# Designing a Minibinder for a Four-Helix Bundle Protein

The target is a four-helix bundle protein from Bacillales, possibly one domain of a larger chain.

Target sequence: MTVFAKCRDLIAYTFQITNNTTRFPKRIRFTVTNRLQEMTLLMYENLLMANEIFPVDAEDVRERKRYQQKTLALSKQVLFLIELSLEQGRIEAGSASYWSGLVEEVQKLTGKWMQSDSRRFQNL

The binding site combines a helical surface with a neighboring loop, and the binder is a 79-residue miniprotein.

Starting binder sequence: NNDGVSPAEALWAAMRAIFEFMDSSPGDDDDENDLKLDKFLAEQLSSGDYRYSKSEDEVYFLYDGEFKSLDELKDIFLN

The target's helical surface includes Phe80, Leu81 and Leu84 among polar residues such as Gln77, Glu87 and Gln88. Its loop runs from Pro25 to Val32. All structures and binding effects here are computed rather than measured, so they may be mistaken. The starting design is our first lead.

## Aspartate 38 to glutamine

Asp38, in the binder's second helix, rests against the target loop and hydrogen bonds to the backbone of Arg29, Phe30 and Thr31. The glutamine variant has lower predicted affinity than the current lead.

No reliable bound structure emerges. A longer, neutral side chain may suit this loop less well.

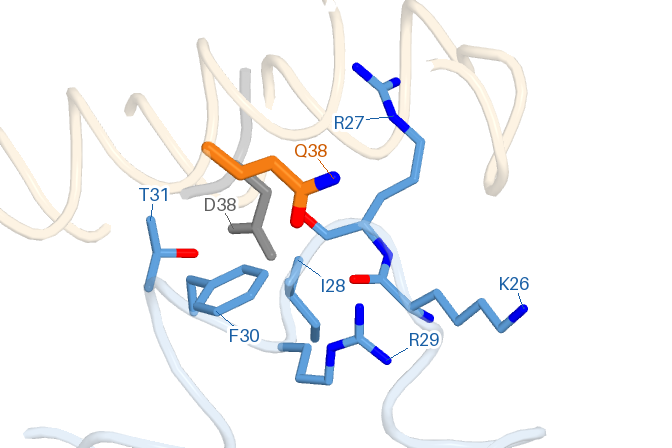
Aspartate 38 (gray) to glutamine (orange), with target residues Lys26 through Thr31 in blue. Dashes in these pictures mark polar contacts in a single prediction; the text follows the consensus of the predictions, so the two can differ.

## Tryptophan 12 to phenylalanine

Trp12, in the binder's first helix, lies against target Phe80. On the predictions, phenylalanine is a large gain for binding, and this variant becomes the current lead.

Phe12 touches target Lys76 and Gln77 as well as Phe80. Binder Leu11 now reaches target Gln77 and binder Asp23 bonds to target Arg27, although binder Met22 loses target Ile28. The smaller ring may let the whole helix settle more favorably.

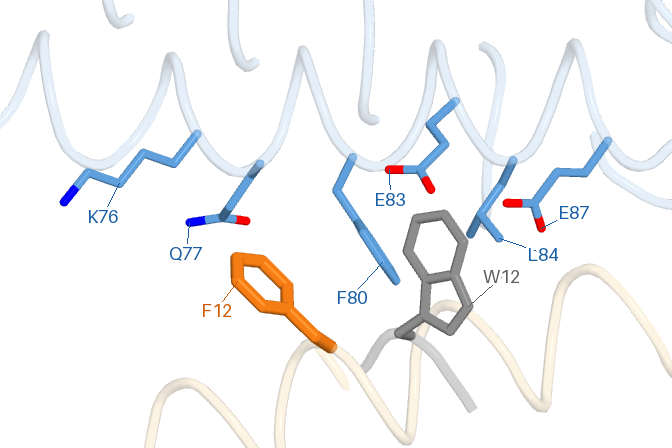
Tryptophan 12 to phenylalanine, near target Lys76, Gln77 and Phe80.

## Isoleucine 18 to alanine

Ile18, also in the binder's first helix, contacts target Thr31. With alanine, the modelled interface becomes stronger, so Ala18 joins Phe12 in the current lead.

Alanine still touches Thr31, while binder Asp23 gains contact with target Ile28 and binder Ser46 hydrogen bonds to target Arg35. Removing bulk probably helps other residues approach the target.

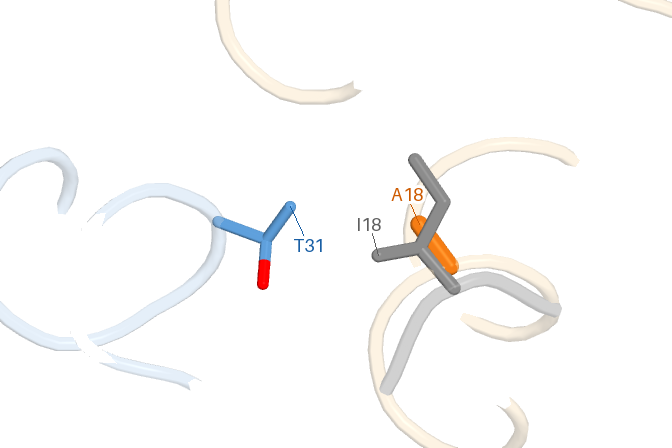
Isoleucine 18 to alanine, beside target Thr31.

## Aspartate 23 to leucine

In the binder's first helix, Asp23 forms salt bridges with target Arg27 and Arg90, hydrogen bonds to Gln88 and touches Ile28. Leucine is predicted to be a wash and is not kept.

Leu23 lies against target Pro25, Ile28, Gln88 and Arg90 and retains a backbone hydrogen bond to Arg27. Added packing may offset the lost salt bridges.

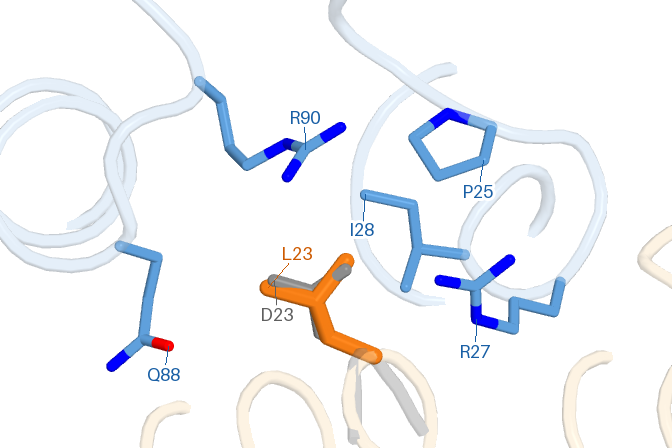
Aspartate 23 to leucine, among target Pro25, Arg27, Ile28, Gln88 and Arg90.

## Leucine 45 to isoleucine

Leu45, in the binder's second helix, leans on target Arg35. Compared with the current lead, isoleucine is predicted to preserve affinity, and the lead is unchanged.

Ile45 only grazes Arg35, which suggests that close packing here contributes little.

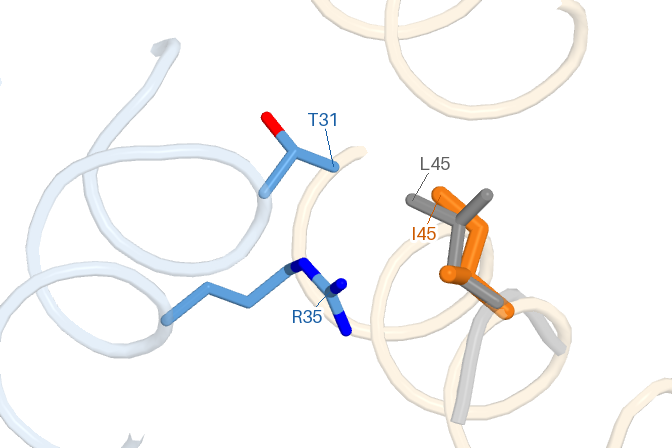
Leucine 45 to isoleucine, with target Thr31 and Arg35.

## Aspartate 34 to isoleucine

Asp34, in the binder's second helix, has no consistent partner on the target. Isoleucine is expected to leave binding as is, so aspartate stays.

Ile34 reaches target Arg27, but Asp29 in the binder's loop loses contact with target Pro25 and its hydrogen bonds to the backbone of Lys26 and Arg27. These effects may cancel.

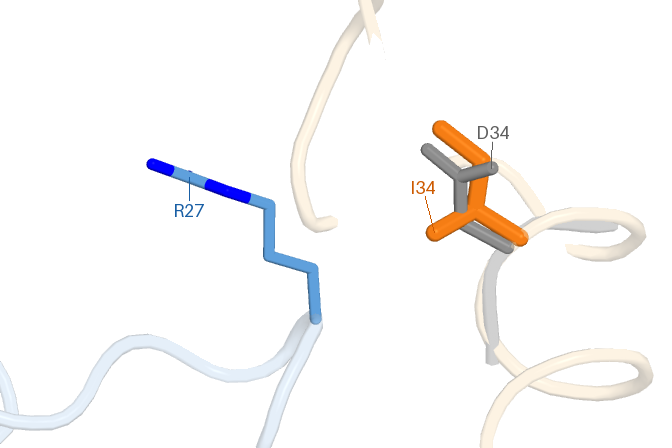
Aspartate 34 to isoleucine, beside target Arg27.

## Alanine 8 to glutamate

Ala8, in the binder's first helix, makes no lasting target contact. The glutamate variant has predicted affinity similar to the current lead and is set aside.

Glu8 just brushes target Lys76. Opposite charges that meet so loosely probably gain little over being in water.

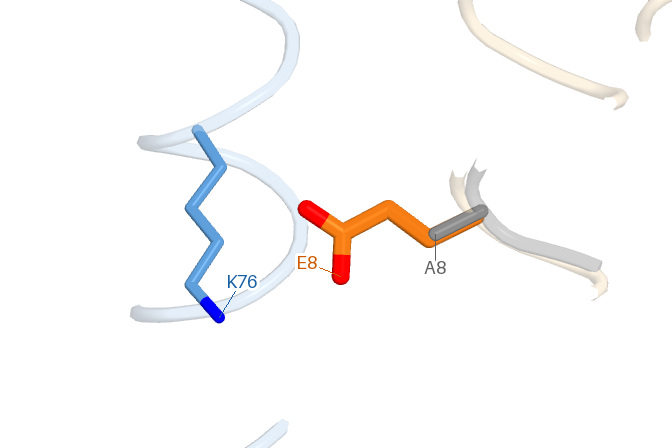
Alanine 8 to glutamate, near target Lys76.

## Aspartate 23 to serine

Binder Asp23 pairs its charge with target Arg27 and Arg90. In the predictions, serine is a non-event for binding, and the lead stands.

Ser23 hydrogen bonds to target Arg27, Gln88 and Arg90, while other binder residues gain some contacts and lose others. Neutral polar interactions appear able to stand in for the salt bridges.

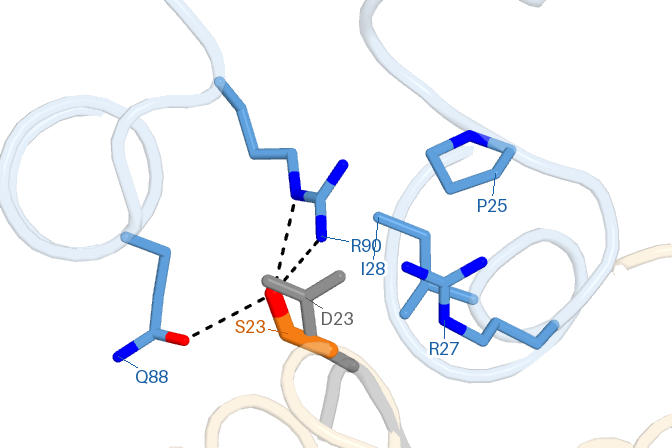
Aspartate 23 to serine, with target Arg27, Gln88 and Arg90.

## Aspartate 38 to leucine

Binder Asp38 hydrogen bonds to the target backbone from Arg29 to Thr31, and to the Thr31 side chain. With leucine, the modelled interface becomes much weaker, so aspartate remains.

The variant cannot be placed on the target with confidence. Leucine resembles aspartate in shape, but its side chain cannot hydrogen bond, so it would probably leave the loop's polar groups unsatisfied.

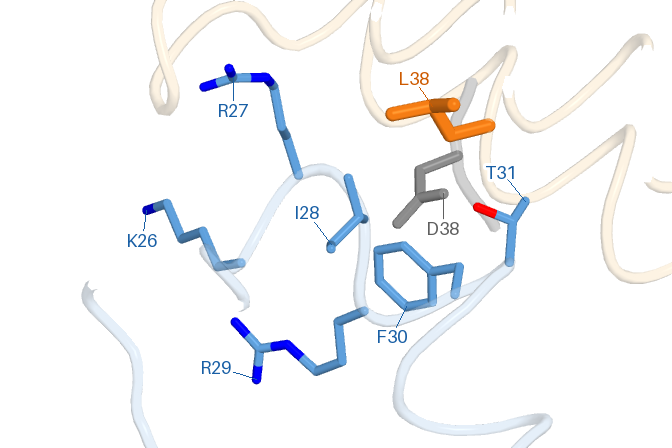
Aspartate 38 to leucine, at target residues Lys26 through Thr31.

## Arginine 16 to tyrosine

Arg16, in the binder's first helix, lies across target Phe80 and Leu84 and forms a salt bridge with Glu87. Tyrosine is a predicted setback and is dropped.

Tyr16 keeps the hydrophobic contacts but loses the salt bridge. That loss is the likely cause, even though binder Glu20 no longer sits near the like charge of target Glu87.

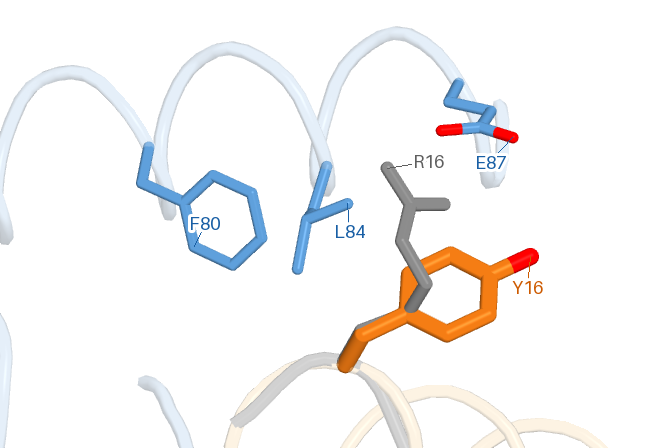
Arginine 16 to tyrosine, with target Phe80, Leu84 and Glu87.

## Aspartate 38 to threonine

Besides its hydrogen bonds, binder Asp38 fits against target Arg27, Ile28, Phe30 and Thr31. Threonine is predicted to reduce affinity sharply, and the current lead is retained.

There is no dependable model of this complex. A hydroxyl on a short, branched side chain presumably cannot replace a carboxylate that accepts several hydrogen bonds at once.

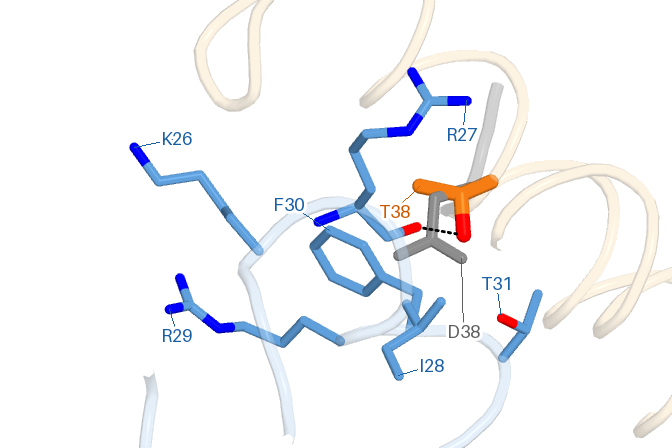
Aspartate 38 to threonine, beside target residues Lys26 through Thr31.

## Leucine 35 to methionine

Leu35, in the binder's second helix, makes glancing contact with target Lys26 and Phe30. Methionine is expected to leave binding about the same and is not adopted.

Met35 only skims Phe30, as would fit a position at the edge of the interface.

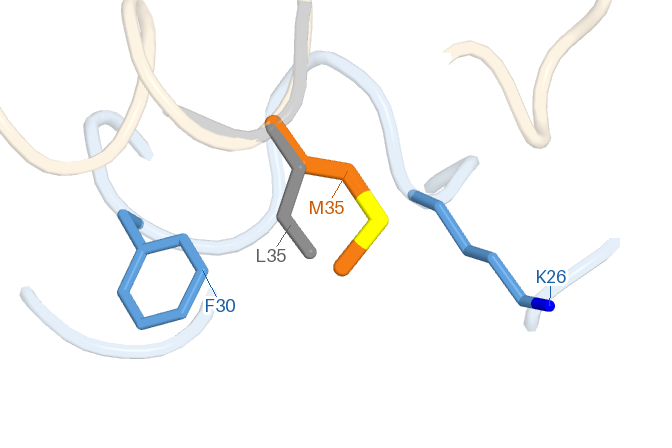
Leucine 35 to methionine, near target Lys26 and Phe30.

## Aspartate 38 to glutamine, alongside Phe12 and Ala18

The glutamine mutation is now made in the current lead, where binder Asp38 still hydrogen bonds to the target loop. Predicted affinity is far lower, and aspartate stays.

This time a bound structure is available. Gln38 hydrogen bonds to the target backbone at Lys26, Arg27, Arg29 and Phe30 but loses Thr31, and binder Asp29 loses its bonds to the loop backbone. The extra length may disrupt the surrounding network, and the missing charge may also matter.

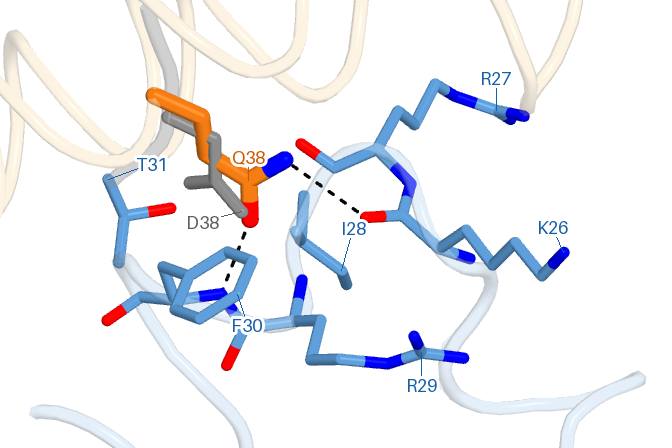
Aspartate 38 to glutamine, with target residues Lys26 through Thr31.

## Phenylalanine 19 to valine

Phe19, in the binder's first helix, spans target Ile28 and Val32 in the loop and Leu84, Ser85 and Gln88 on the helical surface. Valine comes out as a loss for predicted binding and is not kept.

Val19 reaches only Val32 and Leu84, and binder Asp23 loses target Ile28 and Gln88. Valine seems too small to fill the space.

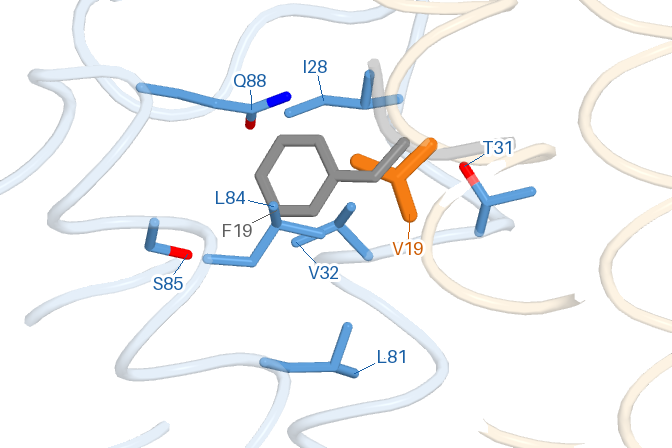
Phenylalanine 19 to valine, among target Ile28, Val32, Leu84, Ser85 and Gln88.

## Aspartate 23 to asparagine

Binder Asp23 engages target Arg27, Ile28, Gln88 and Arg90. With asparagine, the modelled interface becomes neither stronger nor weaker, leaving the lead unchanged.

Asn23 hydrogen bonds to Arg27, Gln88 and Arg90, and binder Glu20 trades its proximity to target Glu87 for contact with Gln88. Together with leucine and serine, this suggests that position 23 does not need a charge.

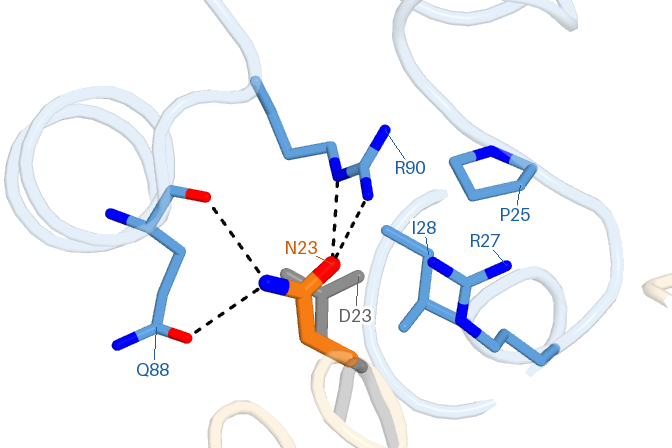
Aspartate 23 to asparagine, near target Arg27, Gln88 and Arg90.

## Lysine 39 to tyrosine

Lys39, in the binder's second helix, rests on target Phe30. Tyrosine is predicted to make little difference, so lysine remains.

Tyr39 contacts the same residue, and its ring apparently offers no more than lysine's hydrocarbon stem.

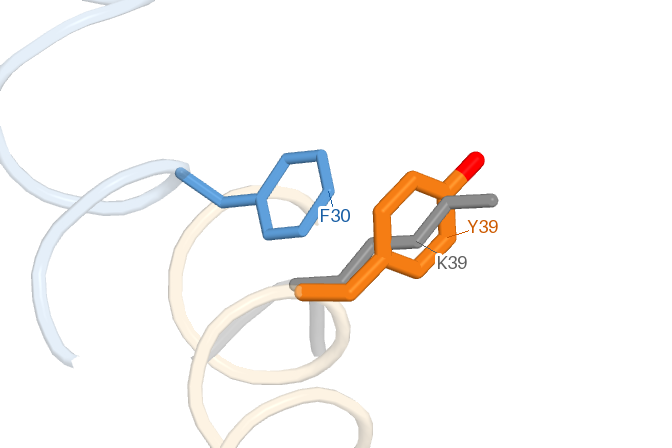
Lysine 39 to tyrosine, beside target Phe30.

## Methionine 15 to glutamine

Met15, in the binder's first helix, touches target Gln77, Phe80 and Leu81. Glutamine is predicted to preserve affinity and is not carried forward.

Gln15 keeps Phe80 and Leu81 and hydrogen bonds to target Arg35 and the Thr31 backbone. These bonds may just repay the cost of taking a polar group out of water.

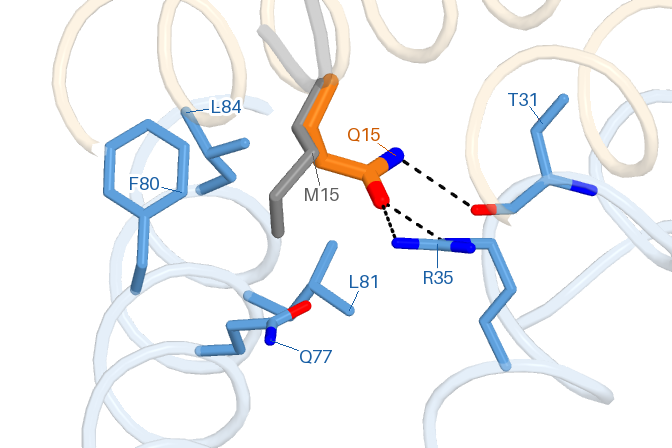
Methionine 15 to glutamine, with target Thr31, Arg35, Gln77, Phe80 and Leu81.

## Leucine 11 to lysine

Leu11, in the binder's first helix, sits against target Gln77. Lysine is expected to leave binding as is, and the lead keeps leucine.

Lys11 maintains that contact but brings a positive charge near target Arg35. Its flexibility may limit the repulsion.

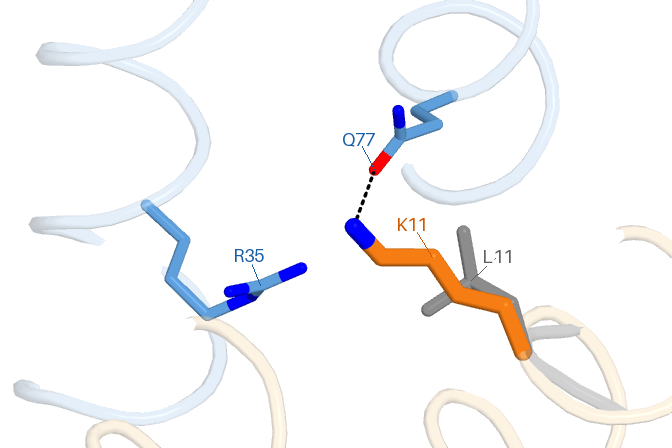
Leucine 11 to lysine, near target Arg35 and Gln77.

## Phenylalanine 19 to methionine

The ring of binder Phe19 contacts target Ile28, Val32, Leu84, Ser85 and Gln88. The methionine variant has far lower predicted affinity than the current lead and is discarded.

Met19 keeps all but Ile28, while binder Asp23 loses Ile28 and its hydrogen bond to target Gln88. A flexible chain may fill this space less well than a flat ring, but the contacts do not explain why methionine fares worse than valine.

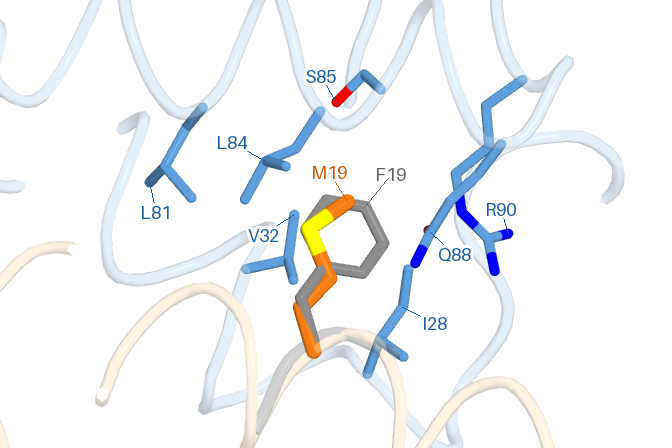
Phenylalanine 19 to methionine, among target Ile28, Val32, Leu84, Ser85 and Gln88.

## What this target wants from a binder

The best design combines tryptophan 12 to phenylalanine with isoleucine 18 to alanine, and is predicted to bind far better than the start.

Final binder sequence: NNDGVSPAEALFAAMRAAFEFMDSSPGDDDDENDLKLDKFLAEQLSSGDYRYSKSEDEVYFLYDGEFKSLDELKDIFLN

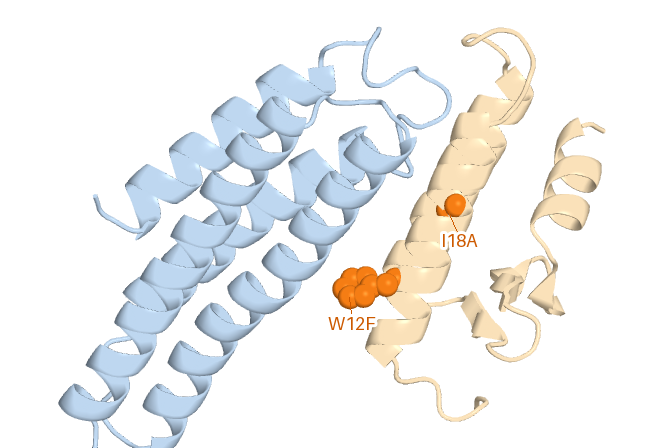
The whole final complex, with the target in pale blue, the binder in pale orange and the mutated side chains, Phe12 and Ala18, as orange spheres.

The predictions favor a binder anchored by Asp38, whose short carboxylate hydrogen bonds to the target loop, and Phe19, whose ring links that loop to the helical surface. Binder Arg16 supports them by combining packing with a salt bridge to target Glu87. Less bulk is preferred at two other binder positions: phenylalanine over tryptophan at 12, and alanine over isoleucine at 18.

Binder positions 8, 11, 15, 23, 34, 35, 39 and 45 tolerate the mutations tried without a predicted gain, even where new contacts form. The predictions argue against glutamine, leucine or threonine at 38, valine or methionine at 19, and tyrosine at 16.